The surface covered by this binder was part helix and part loop, with a run of aromatic side chains, a cluster of histidines, and several lysines and arginines. It belonged to a DinB-like domain-containing protein from Bacteroidota.

Target sequence: MEIEKYQFLKEGMFHCLEPLTKKDEGIWGVMKPQEMVEHLADFFDVSSAKIHFDLAIPKEHLPRYKEFLYSDKPFRENTKAPTGVLGEKPMPLRIADLEAAKKKLERSVQDFFNYFNEHTGAQTLHPVFGMLTVHEWVLLHYKHVTHHLRQFKLWPATGYNE

Starting minibinder, 82 residues: MEDELREAINAFFDEVIEEAEDEELREFLEEEKEKLKSASPESKQLNAFYEAADRVLDNNDEKLRDIAFDYFYDVVLYPYIQ

The predicted pose of the binder on its target:
Amino acid sequence: MEIEKYQFLKEGMFHCLEPLTKKDEGIWGVMKPQEMVEHLADFFDVSSAKIHFDLAIPKEHLPRYKEFLYSDKPFRENTKAPTGVLGEKPMPLRIADLEAAKKKLERSVQDFFNYFNEHTGAQTLHPVFGMLTVHEWVLLHYKHVTHHLRQFKLWPATGYNE
Amino acid sequence: MEDELREAINAFFDEVIEEAEDEELREFLEEEKEKLKSASPESKQLNAFYEAADRVLDNNDEKLRDIAFDYFYDVVLYPYIQ
Repeated sequence: MEIEKYQFLKEGMFHCLEPLTKKDEGIWGVMKPQEMVEHLADFFDVSSAKIHFDLAIPKEHLPRYKEFLYSDKPFRENTKAPTGVLGEKPMPLRIADLEAAKKKLERSVQDFFNYFNEHTGAQTLHPVFGMLTVHEWVLLHYKHVTHHLRQFKLWPATGYNE
Repeated sequence: MEDELREAINAFFDEVIEEAEDEELREFLEEEKEKLKSASPESKQLNAFYEAADRVLDNNDEKLRDIAFDYFYDVVLYPYIQ
């Protein structure tokens, strides 16, 4: 299971993203395709400590929320969730086009794995889950990436007739 | 505070109170919900959610855990995941 998640993040997710075009629409939320791809890249950059967020919740609640990471439960696909209402809009686009954004995401994923290869045993901070190991980040990134792939009808991969 | 956040927290309490079989847990959840007045500040609403979710997750009831994880997404994670 976990080895498969590592391999998915390194390669499989990019096969899932191949059909994505700027004309596609998410089935929930407010993100457009390039905003979603840049958003994913940003959180890989959080995991490699290139982007910093402060811890957003009281730390005494962290152990219980990590149980979510260890579960197989996906993030909710709630089209009635408060989309955009909690004051969070997608970041403004910073990259020229969608294909360039996909390449930036590839670099961010490489940077994530390189960081933890170079800093064996390190942990980096997620604003809600706290200090995470590489394994815990892989669990989180897997949920996060597959959530957004489902958002755009890219999950599971349908390439090569399946 | 946004009405959608308050709505999500109220819905969480309603679902876990309805599904709770342990009377001690249900009483705790009802007390925590009573702290949720319509005019309560966001920090107090979130604190009530955190306390209730902790108690629910500590209970080790699979149905209640599933509810708590869904609302953890709605209330806490949503700004970072979408």

Every structure and binding effect described here was computed rather than measured. Each round mutated the baseline, meaning the best design so far, and was judged against it. Mutations and helix numbers always refer to the binder.

In round 1, p.Glu4Val in helix 1 likely left complex formation about the same. Glutamate had rested against target Pro82 and Val85, and valine added Ala81 and Leu86. A nonpolar side chain seemed compatible with this loop, but the wider contact brought no clear gain and was not kept.

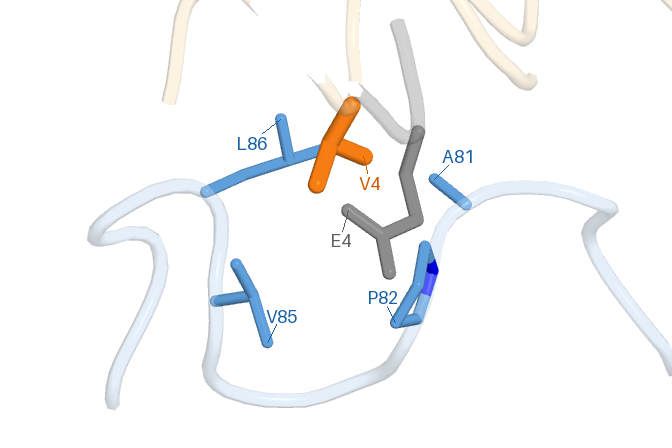
The p.Glu4Val site, with the old side chain gray, the new one orange, and target Ala81, Pro82, Val85 and Leu86 blue. These views use one predicted model apiece and draw its polar contacts as dashes; the description keeps to bonds found in a majority of the models.

In round 2, grafting p.Ala53His (helix 3) and p.Phe69Leu (helix 4) onto the baseline greatly loosened its predicted grip. Histidine leaned on target Tyr65, which alanine had only grazed. Leucine kept phenylalanine's contacts with target Phe68 and Lys73 but lost Glu67. Either the missing aromatic ring or the added polar bulk could have been responsible.

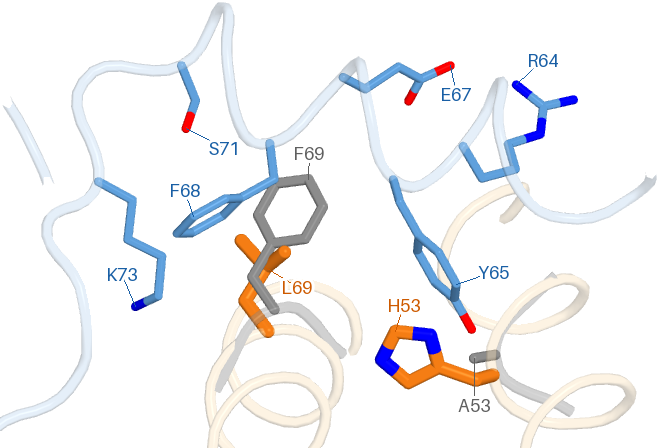
Mutations p.Ala53His and p.Phe69Leu near target Tyr65, Glu67, Phe68 and Lys73.

When round 3 put p.Tyr50Ser (helix 3) and p.Asp70Tyr (helix 4) into the binder, predicted affinity fell sharply. Binder Tyr50 had covered target Ile57, Pro58 and His61, while binder Asp70 had formed salt bridges with target Lys73 and Arg76. The mutant could not be placed reliably on the target, so lost ring surface and lost charge remained only plausible explanations.

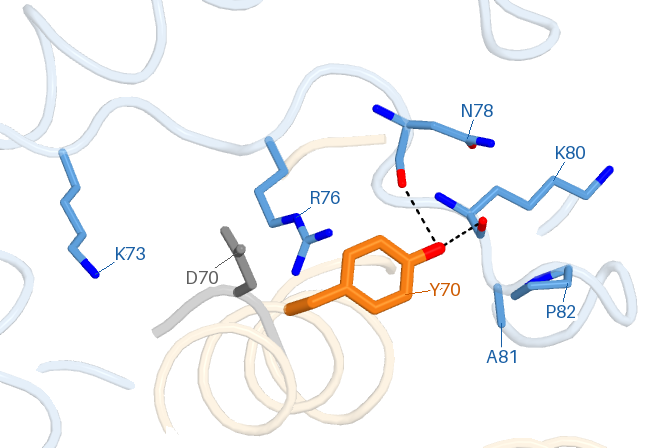
Mutation p.Asp70Tyr with target Lys73, Arg76 and Asn78.

Round 4 paired p.Phe69Tyr with p.Gln82Asn at the C-terminus, and likely had little effect on complex formation. Tyrosine kept a ring against target Phe68 and Lys73 and added a hydrogen bond to the backbone of target Arg64. Asparagine gave up glutamine's backbone hydrogen bond to target Trp28 and most of its contact with Met31. The changes may have been harmless or may have cancelled; neither was kept.

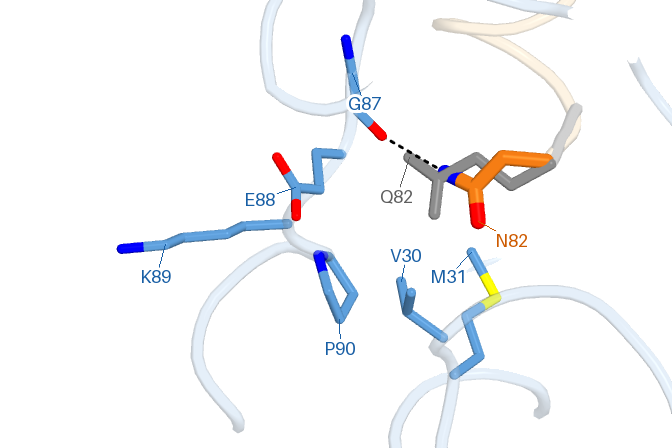
Mutation p.Gln82Asn with target Val30, Met31 and Glu88.

Adding p.Phe69Lys and p.Val76Gly, both in helix 4, greatly weakened the modelled grip in round 5. Lysine found no lasting partner where the ring had been, glycine scarcely reached valine's neighbour, target Val128, and the binder shifted position. Both mutations removed nonpolar surface, and glycine may also have destabilized the helix.

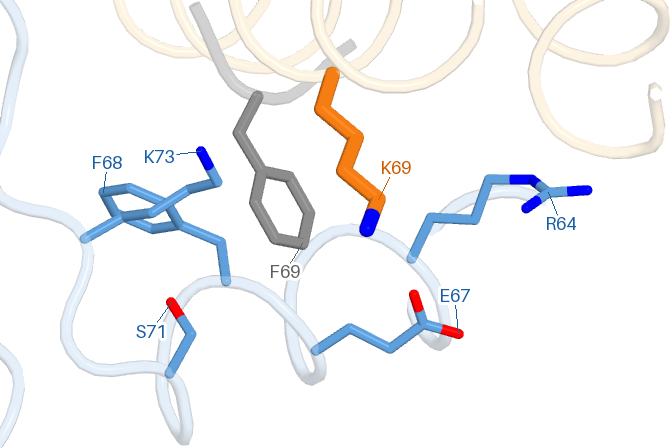
Mutation p.Phe69Lys beside target Glu67, Phe68 and Lys73.

With p.Phe69Asp alone in round 6, predicted affinity fell. Aspartate formed a salt bridge with target Lys73 but lost the ring's contacts with Glu67 and Phe68, and binder Asp70 lost its own bridge to that lysine. The binder had apparently sacrificed aromatic packing merely to exchange one charge pair for another.

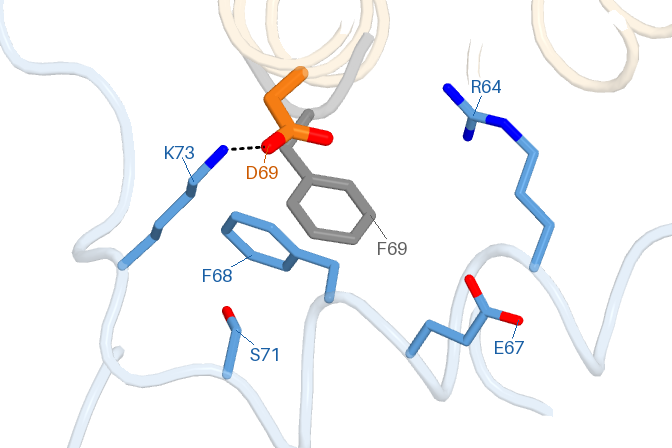
Mutation p.Phe69Asp beside target Glu67, Phe68 and Lys73.

In round 7, p.Asp70Trp and p.Pro79Gln in helix 4 likely disfavored complex formation strongly. The aspartate had paired with target Lys73 and Arg76, and the proline had touched target Glu88. No trustworthy arrangement of the complex emerged. As in round 3, an aromatic group had replaced an acid facing basic residues, a plausible mismatch, though again confounded by another mutation.

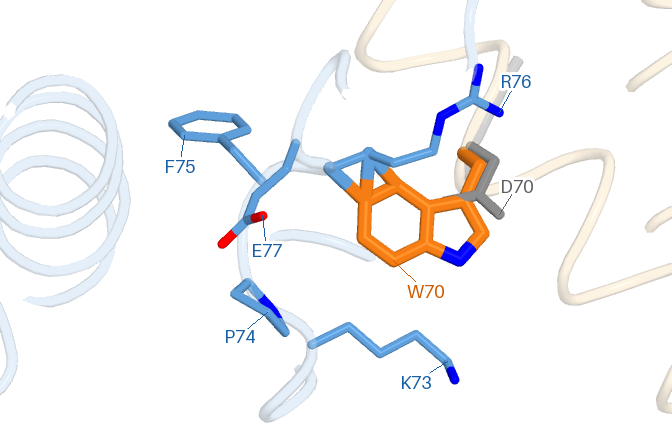
Mutation p.Asp70Trp with target Lys73, Phe75 and Arg76.

Round 8 grafted p.Phe69Leu and p.Ile81Glu, the latter at the end of helix 4, onto the baseline, and its computed grip became much looser. Leucine retained the ring's neighbours this time. Glutamate stayed against target Phe75 and hydrogen-bonded to His144, but lost isoleucine's contact with target His147 and its backbone bond to His39. Placing a charge among aromatic rings probably carried a desolvation cost.

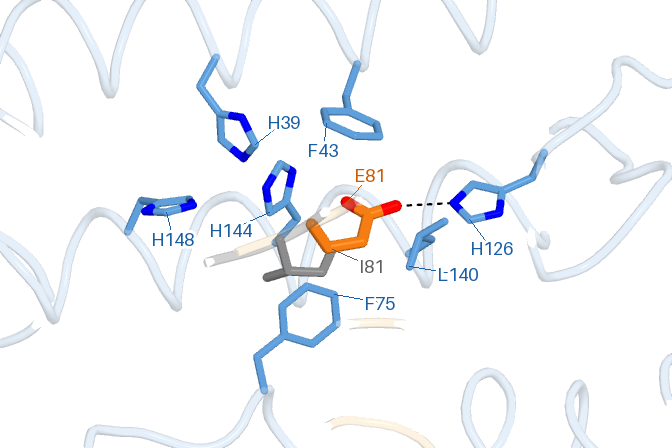
Mutation p.Ile81Glu among target His39, Phe43, Phe75, His144 and His148.

When p.Phe69Leu came with p.Ile81Met in round 9, expected affinity fell. Leucine again kept the ring's partners. Methionine preserved the backbone bond to target His39 and reached Phe43, His126 and Leu140, while losing His147 and His148. This design differed from the previous one only at binder position 81, so its milder decline suggested that the pocket preferred a nonpolar side chain to an acid.

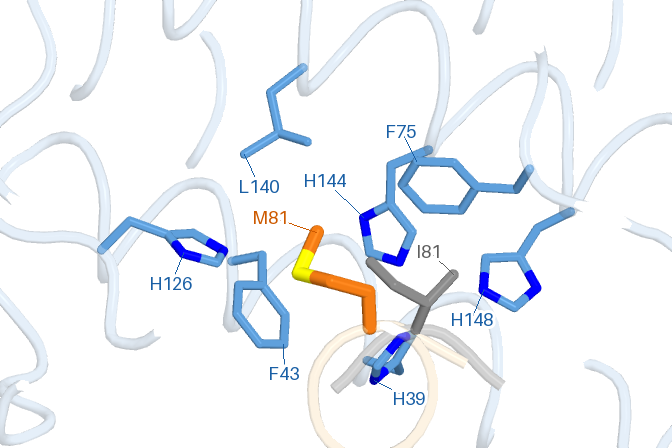
Mutation p.Ile81Met among target Phe43, Phe75, His126, Leu140 and His144.

In round 10, p.Arg65Leu and p.Leu77Val in helix 4 likely made complex formation far less favorable. Removing the arginine broke a salt bridge with target Glu67. Binder Leu77 had nestled among target Phe68, Phe75, Val128 and Phe129, whereas valine reached only Val128. It seemed too short for this hydrophobic patch, although the two losses could not be separated.

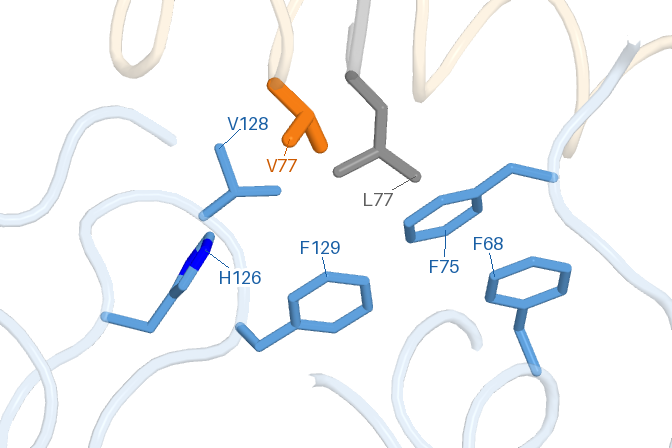
Mutation p.Leu77Val with target Phe68, Phe75, Val128 and Phe129.

Introducing p.Asp54Tyr (helix 3) with p.Phe69Leu loosened the predicted grip in round 11. Tyrosine still hydrogen-bonded to target His61 but could not reproduce aspartate's salt bridge with Arg64, and leucine lost touch with target Glu67. Every design carrying Leu69 had fared worse, which cast suspicion on it, but it was never tested alone.

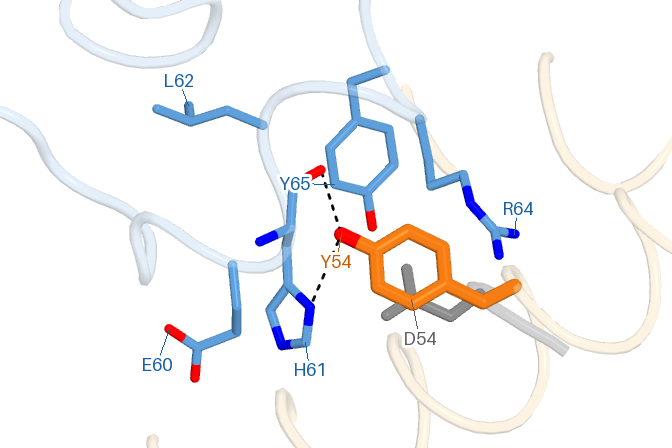
Mutation p.Asp54Tyr beside target His61, Arg64 and Tyr65.

When round 12 put p.Asp58Tyr (helix 3) and p.Tyr73Asn (helix 4) into the binder, predicted affinity roughly held. The new tyrosine lay against target Arg64 without aspartate's salt bridge. Asparagine kept the old ring's partners, target Phe75 and Arg76, and hydrogen-bonded to the latter's backbone. Both positions seemed adaptable, unless a gain had masked a loss. The baseline stayed unchanged.

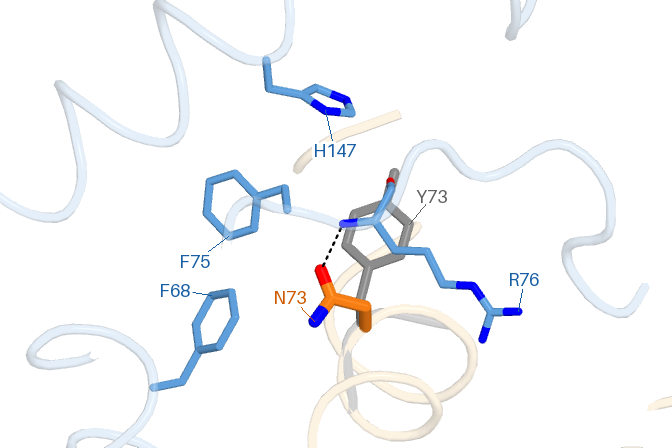
Mutation p.Tyr73Asn with target Phe68, Phe75 and Arg76.

In round 13, p.Glu4Met and p.Tyr80Val (helix 4) likely disfavored complex formation. Methionine traded target Pro82 and Val85 for Gly84 and Leu86. Valine kept target Pro127 and Val128 but lost tyrosine's contact with Phe43 and its backbone bond to His39. Next door, binder Ile81 let go of target His147 and His148, hinting that the large ring had helped seat the helix end.

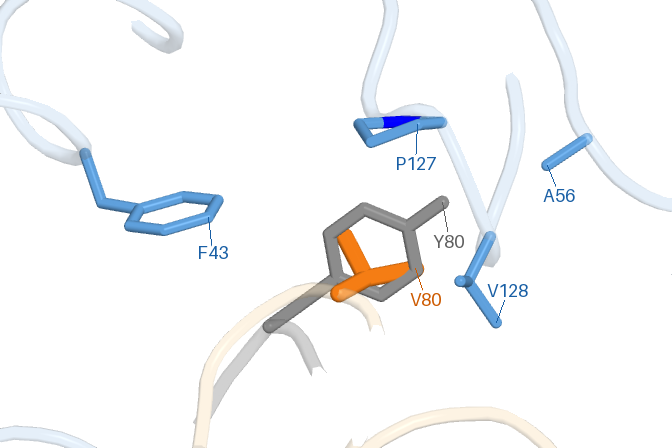
Mutation p.Tyr80Val with target Phe43, Ala56, Pro127 and Val128.

Grafting p.Leu5Val (helix 1) and p.Asp70Glu onto the baseline weakened its modelled grip in round 14. Leucine had only brushed target Leu86, and valine made no persistent contact. Glutamate retained the salt bridge to target Arg76 but not the one to Lys73. Side-chain length may therefore have mattered as well as charge, though valine could also have disturbed its helix.

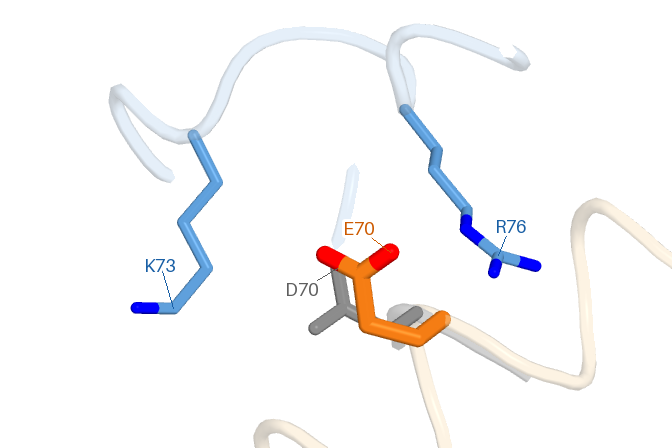
Mutation p.Asp70Glu with target Lys73 and Arg76.

When round 15 placed p.Met1Gly at the N-terminus, predicted affinity rose, and this design became the baseline. Neither residue engaged the target steadily. Binder Asp74 gained a hydrogen bond to target Thr79, but that bond had also appeared in rounds 1, 4 and 11 without an improvement. The contacts did not explain this result.

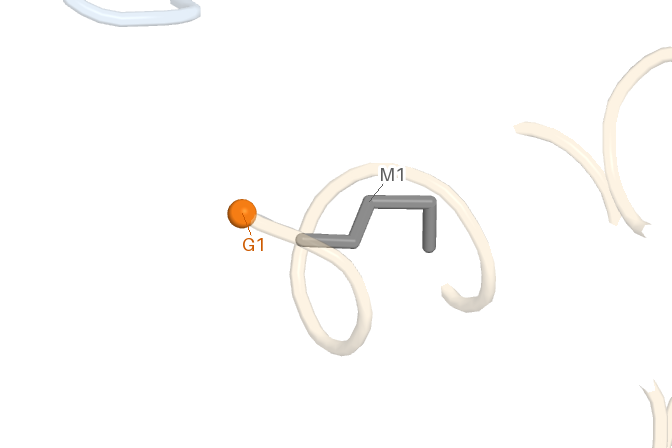
Mutation p.Met1Gly, with no target residue near enough to draw.

In round 16, p.Phe72Met and p.Val76Thr in helix 4 likely favored complex formation, and both joined Gly1 in the baseline. Methionine kept target Tyr65 and exchanged the ring's other partners, Val128 and Phe129, for Arg64. Where valine had touched target Val128, threonine met Ile57 and hydrogen-bonded to Tyr65. Threonine offered a hydroxyl on a valine-sized frame, and flexible methionine may have accommodated it, but neither could be credited alone.

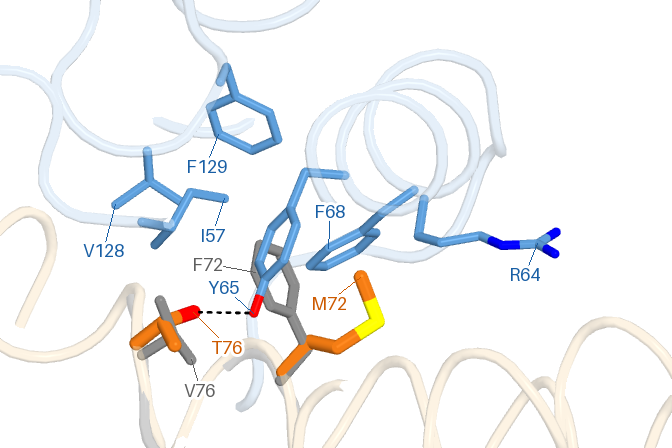
Mutations p.Phe72Met and p.Val76Thr among target Ile57, Arg64, Tyr65, Val128 and Phe129.

Adding p.Asp74Asn in helix 4 to this baseline greatly loosened its predicted grip in round 17. Aspartate had formed a salt bridge with target Arg76, which asparagine hardly contacted. Because this lone mutation preserved size while removing charge, it gave unusually clean evidence that the charge pair mattered. Aspartate was retained.

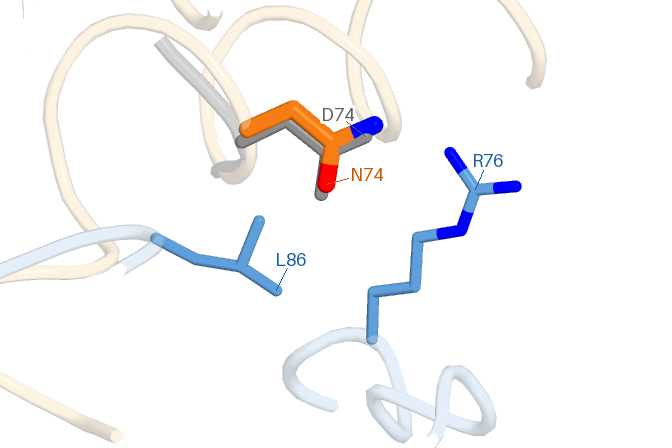
Mutation p.Asp74Asn with target Arg76 and Leu86.

When round 18 put p.Asp54Glu (helix 3) and p.Leu77Ile (helix 4) into the binder, predicted affinity rose, and both were kept. Glutamate preserved aspartate's hydrogen bond to target His61 and salt bridge with Arg64, while its longer chain lay against both. Isoleucine kept target Phe68 and Phe129 and traded Val128 for Tyr65 and Phe75. Either could have supplied the gain. Since isoleucine branches as valine does, valine's lost contacts in round 10 probably reflected its smaller size.

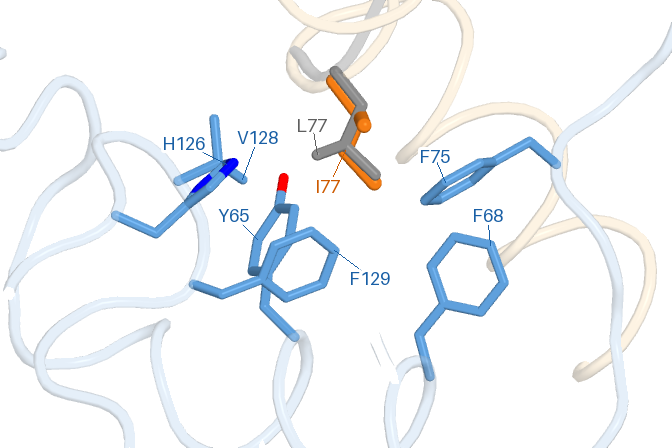
Mutation p.Leu77Ile among target Tyr65, Phe68, Phe75 and Phe129.

That design was the best overall and was predicted to bind far better than the starting one. It carried p.Met1Gly, p.Asp54Glu, p.Phe72Met, p.Val76Thr and p.Leu77Ile.

Final sequence: GEDELREAINAFFDEVIEEAEDEELREFLEEEKEKLKSASPESKQLNAFYEAAERVLDNNDEKLRDIAFDYMYDVTIYPYIQ

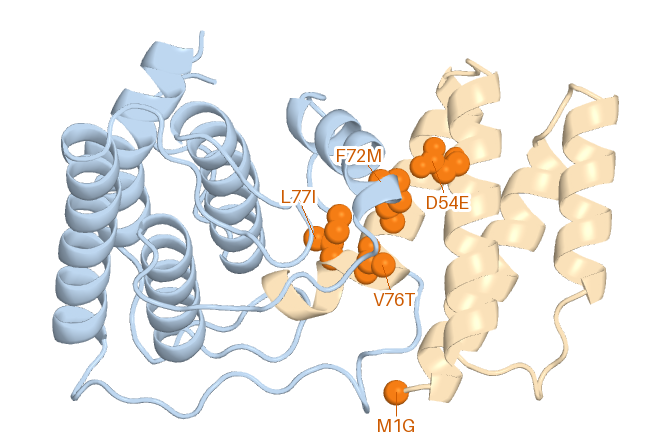
The final complex, with the target pale blue, the binder pale orange, and side chains that differ from the start as orange spheres.

Taken together, the predictions favored a binder whose helix 4 laid nonpolar side chains along the target's aromatic surface. That meant a ring at position 69 against target Phe68, isoleucine at 77 among the target's phenylalanines, tyrosine at 80 beside target Phe43, and isoleucine at 81 with its backbone bonded to target histidines. Methionine at 72 and threonine at 76 were favored as a pair around target Tyr65.

Around this core, the predictions favored acids facing the target's basic residues: most clearly binder Asp74 opposite target Arg76, then binder Asp70 opposite target Lys73 and Arg76, and binder Glu54 opposite target Arg64. Binder Tyr50 and Arg65 seemed worth keeping, though neither was tested alone. Positions 4, 58, 73 and 82 appeared more permissive, and glycine was preferred at position 1 for no evident reason. The clearest things to avoid were neutralizing position 74 and replacing the ring at 69 with an acid. Paired mutations also argued against aromatic bulk at 70, glycine at 76, smaller side chains at 77 or 80, and a negative charge at 81.